The target was a bacterial DUF4258 domain-containing protein.

Target sequence: MSETLETVKKLVAAGQVRISEHGYDEIAADGIYVRDILAGVGKATIVEDYPTFPKGRAVLVLQFDRDTQPIHVVWGIPKGLTSPAVVVTAYRPDPDRWDRTFTKRRGKDE

Starting minibinder sequence: DREYRKKLYKIYKRLLRKLKKRGASPKQIKKFKRLFRELSRNLGKDKREFFRLAYRIFREFDFDVEDLLEILQFVDFDD

The predicted pose of the binder on its target:
Amino acid sequence: MSETLETVKKLVAAGQVRISEHGYDEIAADGIYVRDILAGVGKATIVEDYPTFPKGRAVLVLQFDRDTQPIHVVWGIPKGLTSPAVVVTAYRPDPDRWDRTFTKRRGKDE
Amino acid sequence: DREYRKKLYKIYKRLLRKLKKRGASPKQIKKFKRLFRELSRNLGKDKREFFRLAYRIFREFDFDVEDLLEILQFVDFDD
Repeated sequence: MSETLETVKKLVAAGQVRISEHGYDEIAADGIYVRDILAGVGKATIVEDYPTFPKGRAVLVLQFDRDTQPIHVVWGIPKGLTSPAVVVTAYRPDPDRWDRTFTKRRGKDE
Repeated sequence: DREYRKKLYKIYKRLLRKLKKRGASPKQIKKFKRLFRELSRNLGKDKREFFRLAYRIFREFDFDVEDLLEILQFVDFDD
């Protein structure tokens, strides 16, 4: 259980969410929409946890869009703050790099 | 900031080693070096361009999310 992910879920449910201005164009280019990220976070499952990242705790999670297609989303909470939950980036996980559940890497050291 | 540039150079070396271990072609290595040089030029200058280049490097060279986050340690999440 990720403490960061639990916090992110609470913040999003409370409307305390921001999208990183710097990553907006790249996410949209992959056909990933903010409303799907927000709608899917309540059922998100952890993929990797980064609780000691210098700019704030972060977590990589698996979500699904409205078409039930997988998205990996990186959520962060700025260092020293309790809000907001920030969408740092998001992408479609590559099935050649991720297992069938999209939660474990294939041959990470390869 | 001199400390940030030192940290970015260490990240560069580690990612370059990763690419070589994966068997990246000389052409791929040359492109990575060019993109990372452009990334370094934007450190402390154009945060939007820095993020764009970091994301481009992450996507083009199939690096891990922790690698992207190490590069992004020099910009604020919501900045």

All structures and binding effects here were computed rather than measured, and could be mistaken.

With R48H in place, the first candidate was predicted to bind about as well as the starting design, which remained the template (the best design so far). In the binder's third helix, arginine had formed a salt bridge with target D25. Histidine instead lay against target H22 and hydrogen-bonded to it, apparently an even trade.

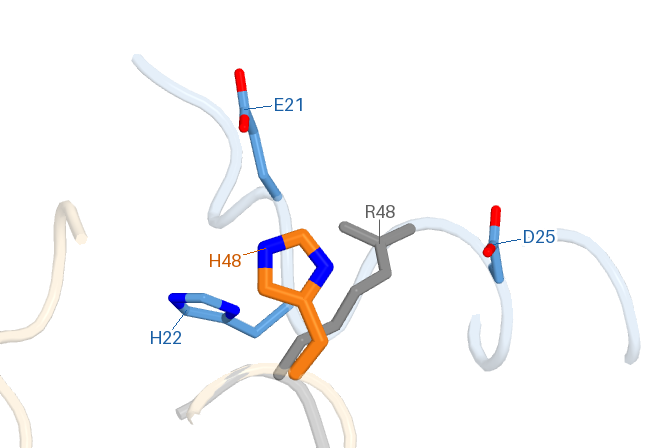
R48H near target E21, H22 and D25, with the old side chain in gray, the new one in orange and target residues in blue. Each close-up shows one of several predicted models, with close polar atoms joined by dashes; a bond that most other predictions lack is treated as absent in the text.

F77P with D79Q likely made a looser binder, and both were dropped. In the binder's tail, F77 had nestled among target residues including F53, I77, V86 and V88, while backbone hydrogen bonds had linked it to target S20 and binder D79 to target H22. Neither replacement kept a lasting contact, suggesting that the tail had lost its anchorage.

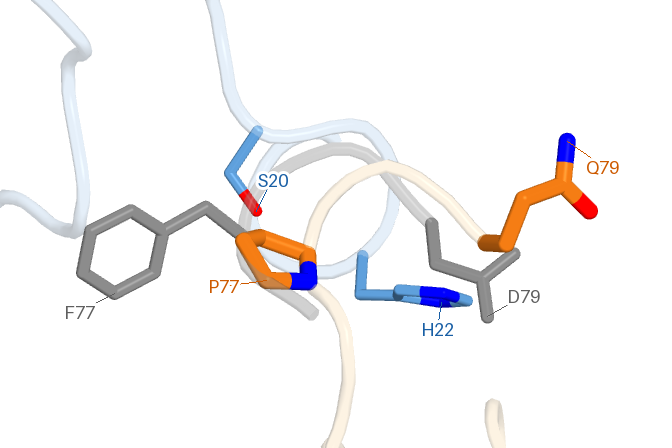
F77P and D79Q near target S20 and H22, with the old binder laid onto the new pose.

The candidate with V75I and D78F looked like an improvement in the predictions and became the template. Binder position 75 only grazed target K55 either way. Position 78 exchanged a salt bridge with target R18 for a backbone hydrogen bond, and its new ring settled against target K55, G76, I77, P78 and V86. Burying this largely nonpolar surface plausibly drove the gain, though the changes were not separated.

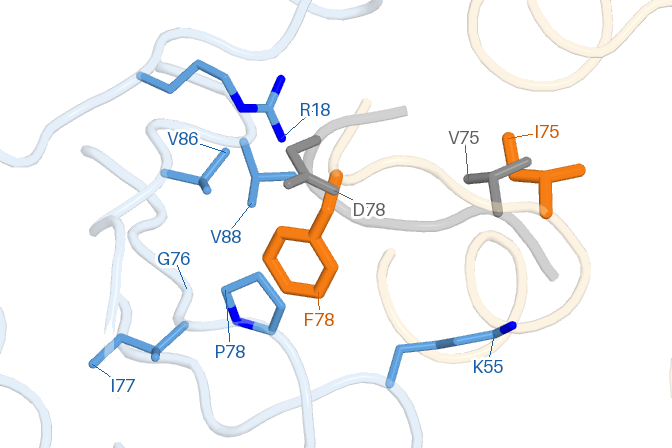
D78F and V75I, with target R18, K55, G76, I77, P78, V86 and V88.

Carrying F51E and D76S, the binder was probably far weaker than the template, which stayed. In the third helix, F51 had covered target H22 and G23, whereas glutamate reached only H22. Serine in the tail gave up the salt bridge to target K55. Putting a charge where a ring had been sheltered may have been costly, but either change could have contributed.

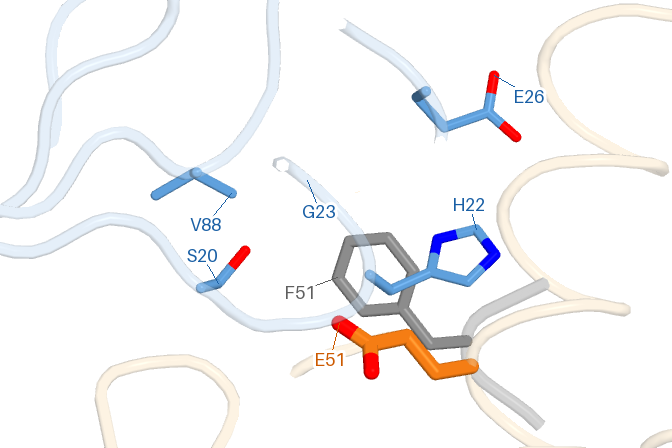
F51E beside target S20, H22, G23, E26 and V88.

The pairing of L68W and I75N was predicted to lower affinity and was discarded. In the fourth helix, leucine had just brushed target T89, while tryptophan pressed against target H22, V88 and T89. Position 75 stayed marginal. Binder F51, V65 and F77 each lost a contact, so the bulky ring may have displaced its neighbors.

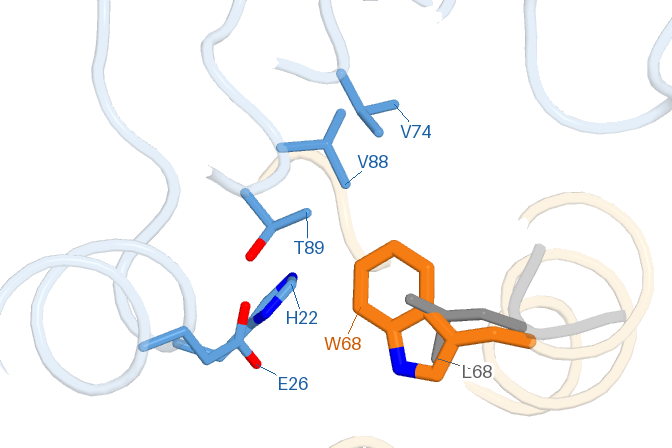
L68W among target H22, E26, V74, V88 and T89.

For R22S with D76E, computed binding was essentially unaltered, and the template stood. R22, in the binder's first helix, had only skimmed target D109, so serine had little to lose. Glutamate at 76 preserved the negative charge and the salt bridge with target K55.

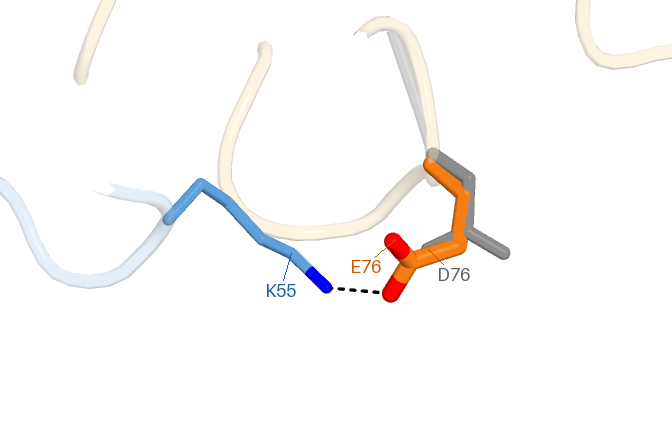
D76E beside target K55.

With F63Y and E70A in place, predicted binding again matched the template, and neither was kept. Binder loop position 63 hardly reached target R105, and position 70 in the fourth helix hardly reached target F53, before or after. Both seemed too peripheral for these changes to matter.

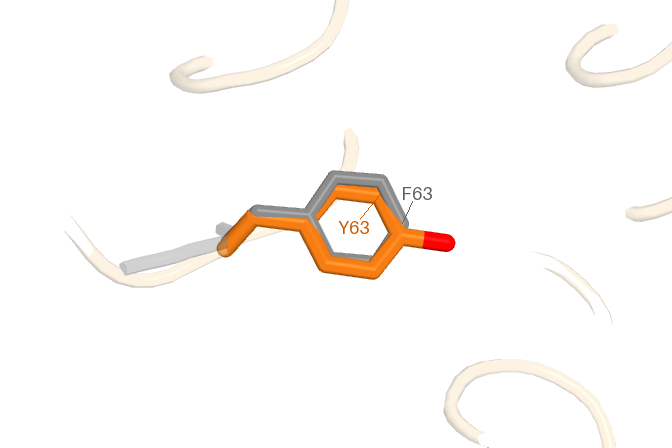
F63Y, with no target residue near enough to be drawn.

R22Q likely left the binder neither tighter nor looser, and was not retained. Glutamine lost the faint contact with target D109, supporting the view that this arginine contributed little.

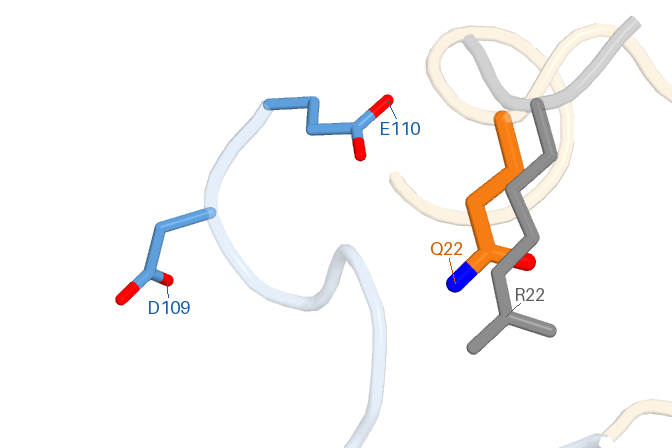
R22Q with target D109 and E110.

R59Y looked like a step backward in the model and was set aside. From the third helix, arginine had formed a salt bridge with target D30 and rested against target Y91. The neutral tyrosine only brushed target Y91 and R92. Binder Y55 regained a hydrogen bond to target D30, but this apparently could not replace the charge pair.

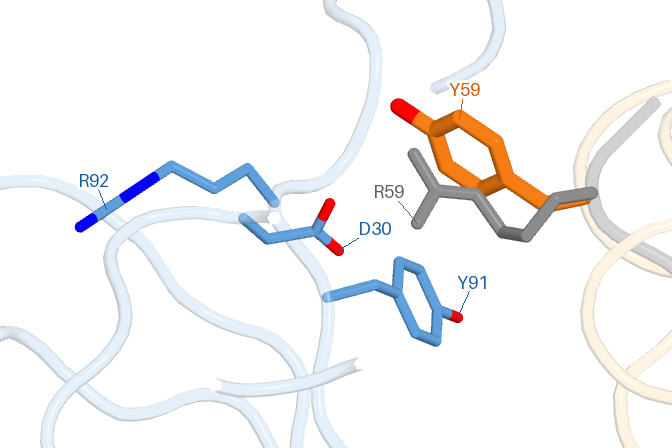
R59Y near target D30, Y91 and R92.

Carrying E66H and F78G, the candidate was probably weaker than the template, so neither survived. Histidine in the fourth helix leaned on target Y50 as glutamate had. Glycine kept the backbone hydrogen bond to target R18 but vacated the patch around target P78 and V86. The missing ring was the likelier cause, perhaps aided by glycine's flexibility.

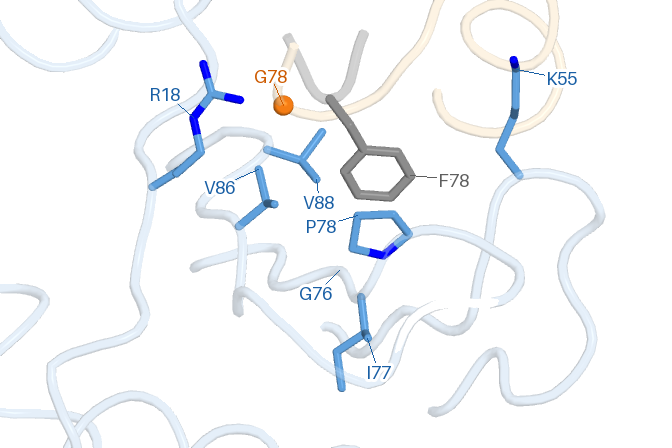
F78G with target R18, K55, G76, I77, P78, V86 and V88.

The combination of D62N and L69K was predicted to reduce affinity sharply and was rejected. Binder D62, in a loop, had formed a salt bridge with target R97, and L69 in the fourth helix had lain against target Y50 and F53. The new complex could not be modelled reliably, so its contacts were unknown. Neutralizing the acid and putting a charge on an aromatic patch were both plausible penalties.

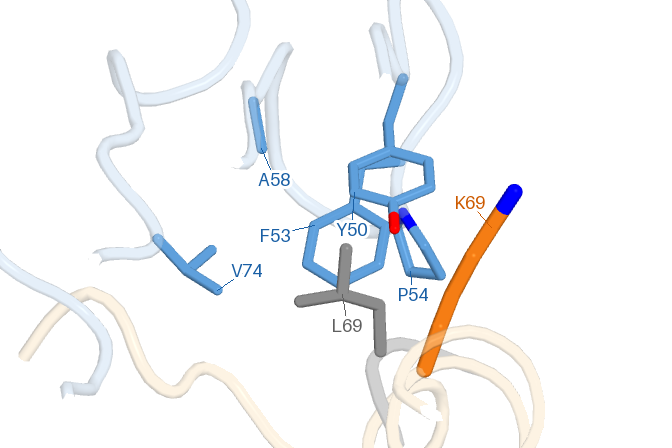
L69K with target Y50, F53, P54, A58 and V74.

Computed binding for R22E with R48L came out weaker, leaving the template in place. Glutamate at 22 made no persistent contact. Leucine rested on target H22, which R48 had only grazed in this template, and binder D79 lost its backbone hydrogen bond with target E21.

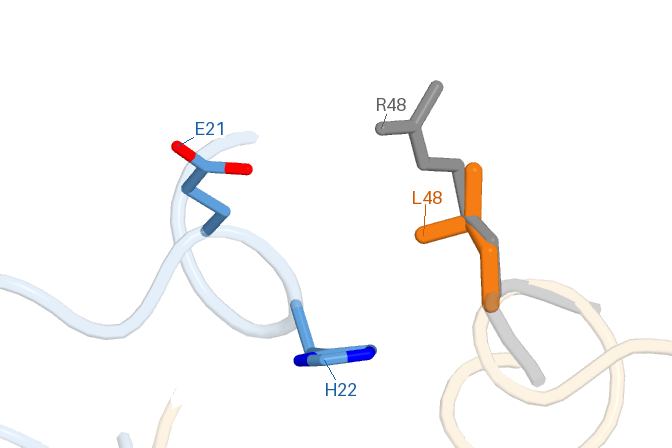
R48L near target E21 and H22.

With R48L alone, binding was also predicted to be weaker, and the change was abandoned. The same contacts shifted, so R22E was not needed for a loss. Since histidine had been tolerated earlier, position 48 may have preferred a polar side chain near the target's acidic E21 and D25, although the contacts did not settle this.

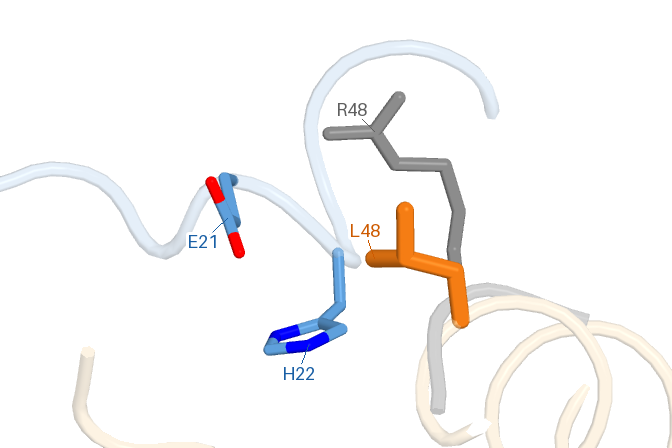
R48L on its own, beside target E21 and H22.

D62E with F63M likely loosened binding, and the template was kept. Glutamate preserved the salt bridge with target R97, but the longer side chain also approached the negatively charged target D94. Methionine lost a slight touch on target R105. Repulsion was one possible cause, and altered support for this binder loop another.

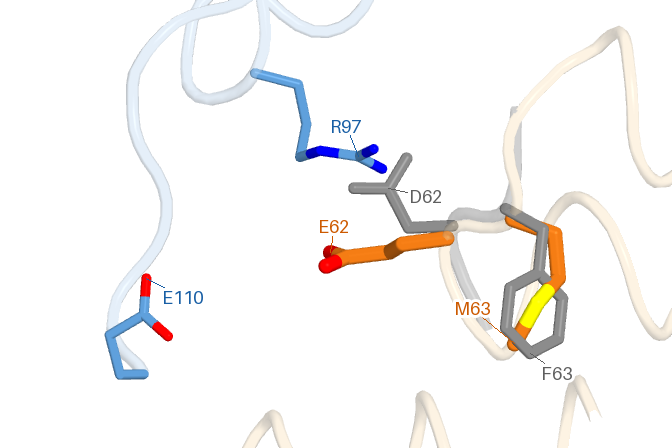
D62E and F63M with target R97 and E110.

The candidate with D64S and E66R looked like a step forward in the predictions and became the template. Serine, in the loop before the fourth helix, surrendered a salt bridge with target R105, though binder D62 gained a backbone hydrogen bond there. Arginine still lay against target Y50 and added a salt bridge with target E48. Replacing an acid with a base beside that glutamate offered a reasonable explanation, but neither change was tried alone.

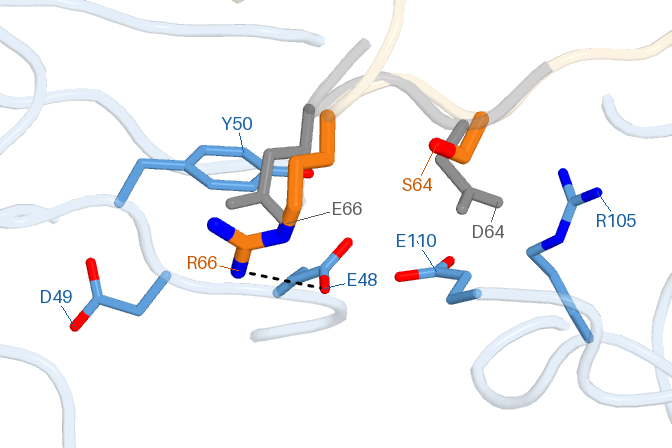
E66R and D64S with target E48, D49, Y50, R105 and E110.

Carrying F77P, the binder was probably stronger still, and this candidate took over as the template. Proline lost the contact with target V88 but kept those with target F53 and K55, and the backbone hydrogen bond to target S20. Binder F78 now reached target F53, and binder D76 gained a backbone hydrogen bond with target H22. The earlier proline candidate had lacked F78 and carried D79Q. With a neighboring ring as anchor, proline may have usefully stiffened the tail.

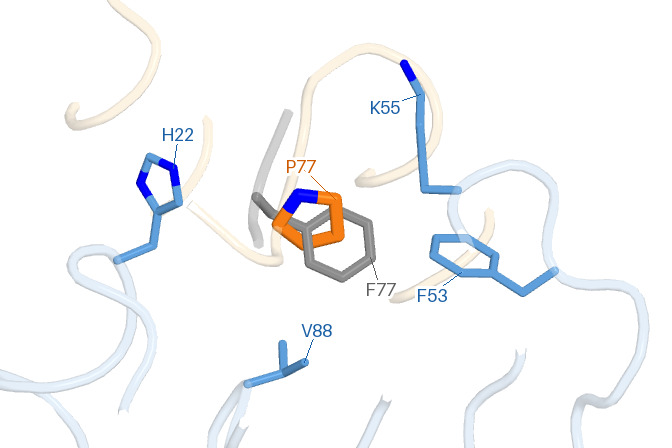
F77P with target H22, F53, K55 and V88.

R48K with Y55H was predicted to preserve affinity, and the template stayed. Both sat in the third helix. Lysine, like arginine, only skirted target E21 and H22. Histidine maintained tyrosine's contact with target E26 and added a hydrogen bond to target T89, without evident benefit.

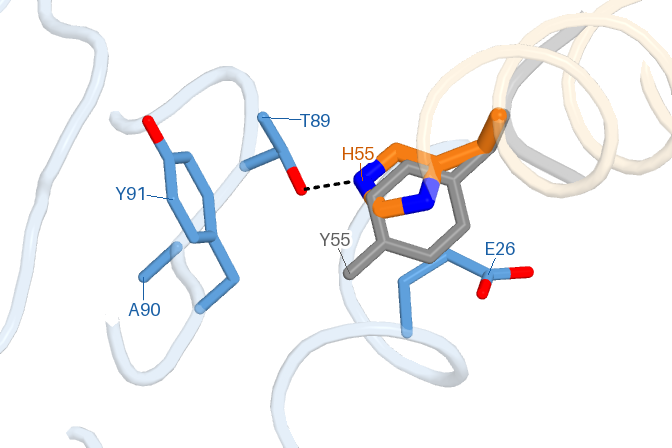
Y55H beside target E26, T89, A90 and Y91.

The best design overall carried D64S, E66R, V75I, F77P and D78F. It was predicted to bind far better than the starting design, with a confidently modelled interface.

Final sequence: DREYRKKLYKIYKRLLRKLKKRGASPKQIKKFKRLFRELSRNLGKDKREFFRLAYRIFREFDFSVRDLLEILQFIDPFD

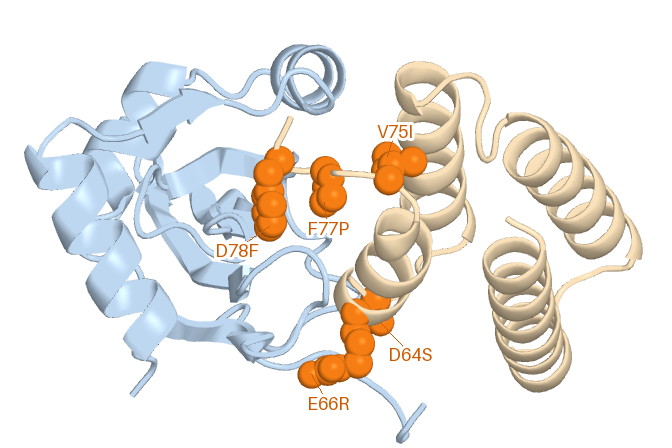
The final complex, with the target in pale blue, the binder in pale orange and side chains that differ from the start as orange spheres.

The predictions favored a binder that covered this target's nonpolar patches and matched the charges around them. In the tail, that meant an aromatic ring at 78 against target F53, P78, V86 and V88, proline at 77 once that ring was present, and backbone hydrogen bonds to target R18, S20, E21 and H22. In the helices, binder F51 covered target H22 and G23, while binder F58, V65 and L69 met the surface formed by target Y91, Y50 and F53, although 58 and 65 were never varied. The favored charge pairs were binder R59 with target D30, binder D62 with target R97, and binder R66 with target E48. Position 48 accepted polar or basic side chains, and position 22 had little apparent influence.

The predictions argued against leucine at 48, tyrosine at 59, and proline at 77 in a tail lacking the neighboring ring. Less certainly, because these changes came in pairs, they also disfavored a charge at 51 or 69, tryptophan at 68, glycine at 78, and lengthening or neutralizing the aspartate at 62.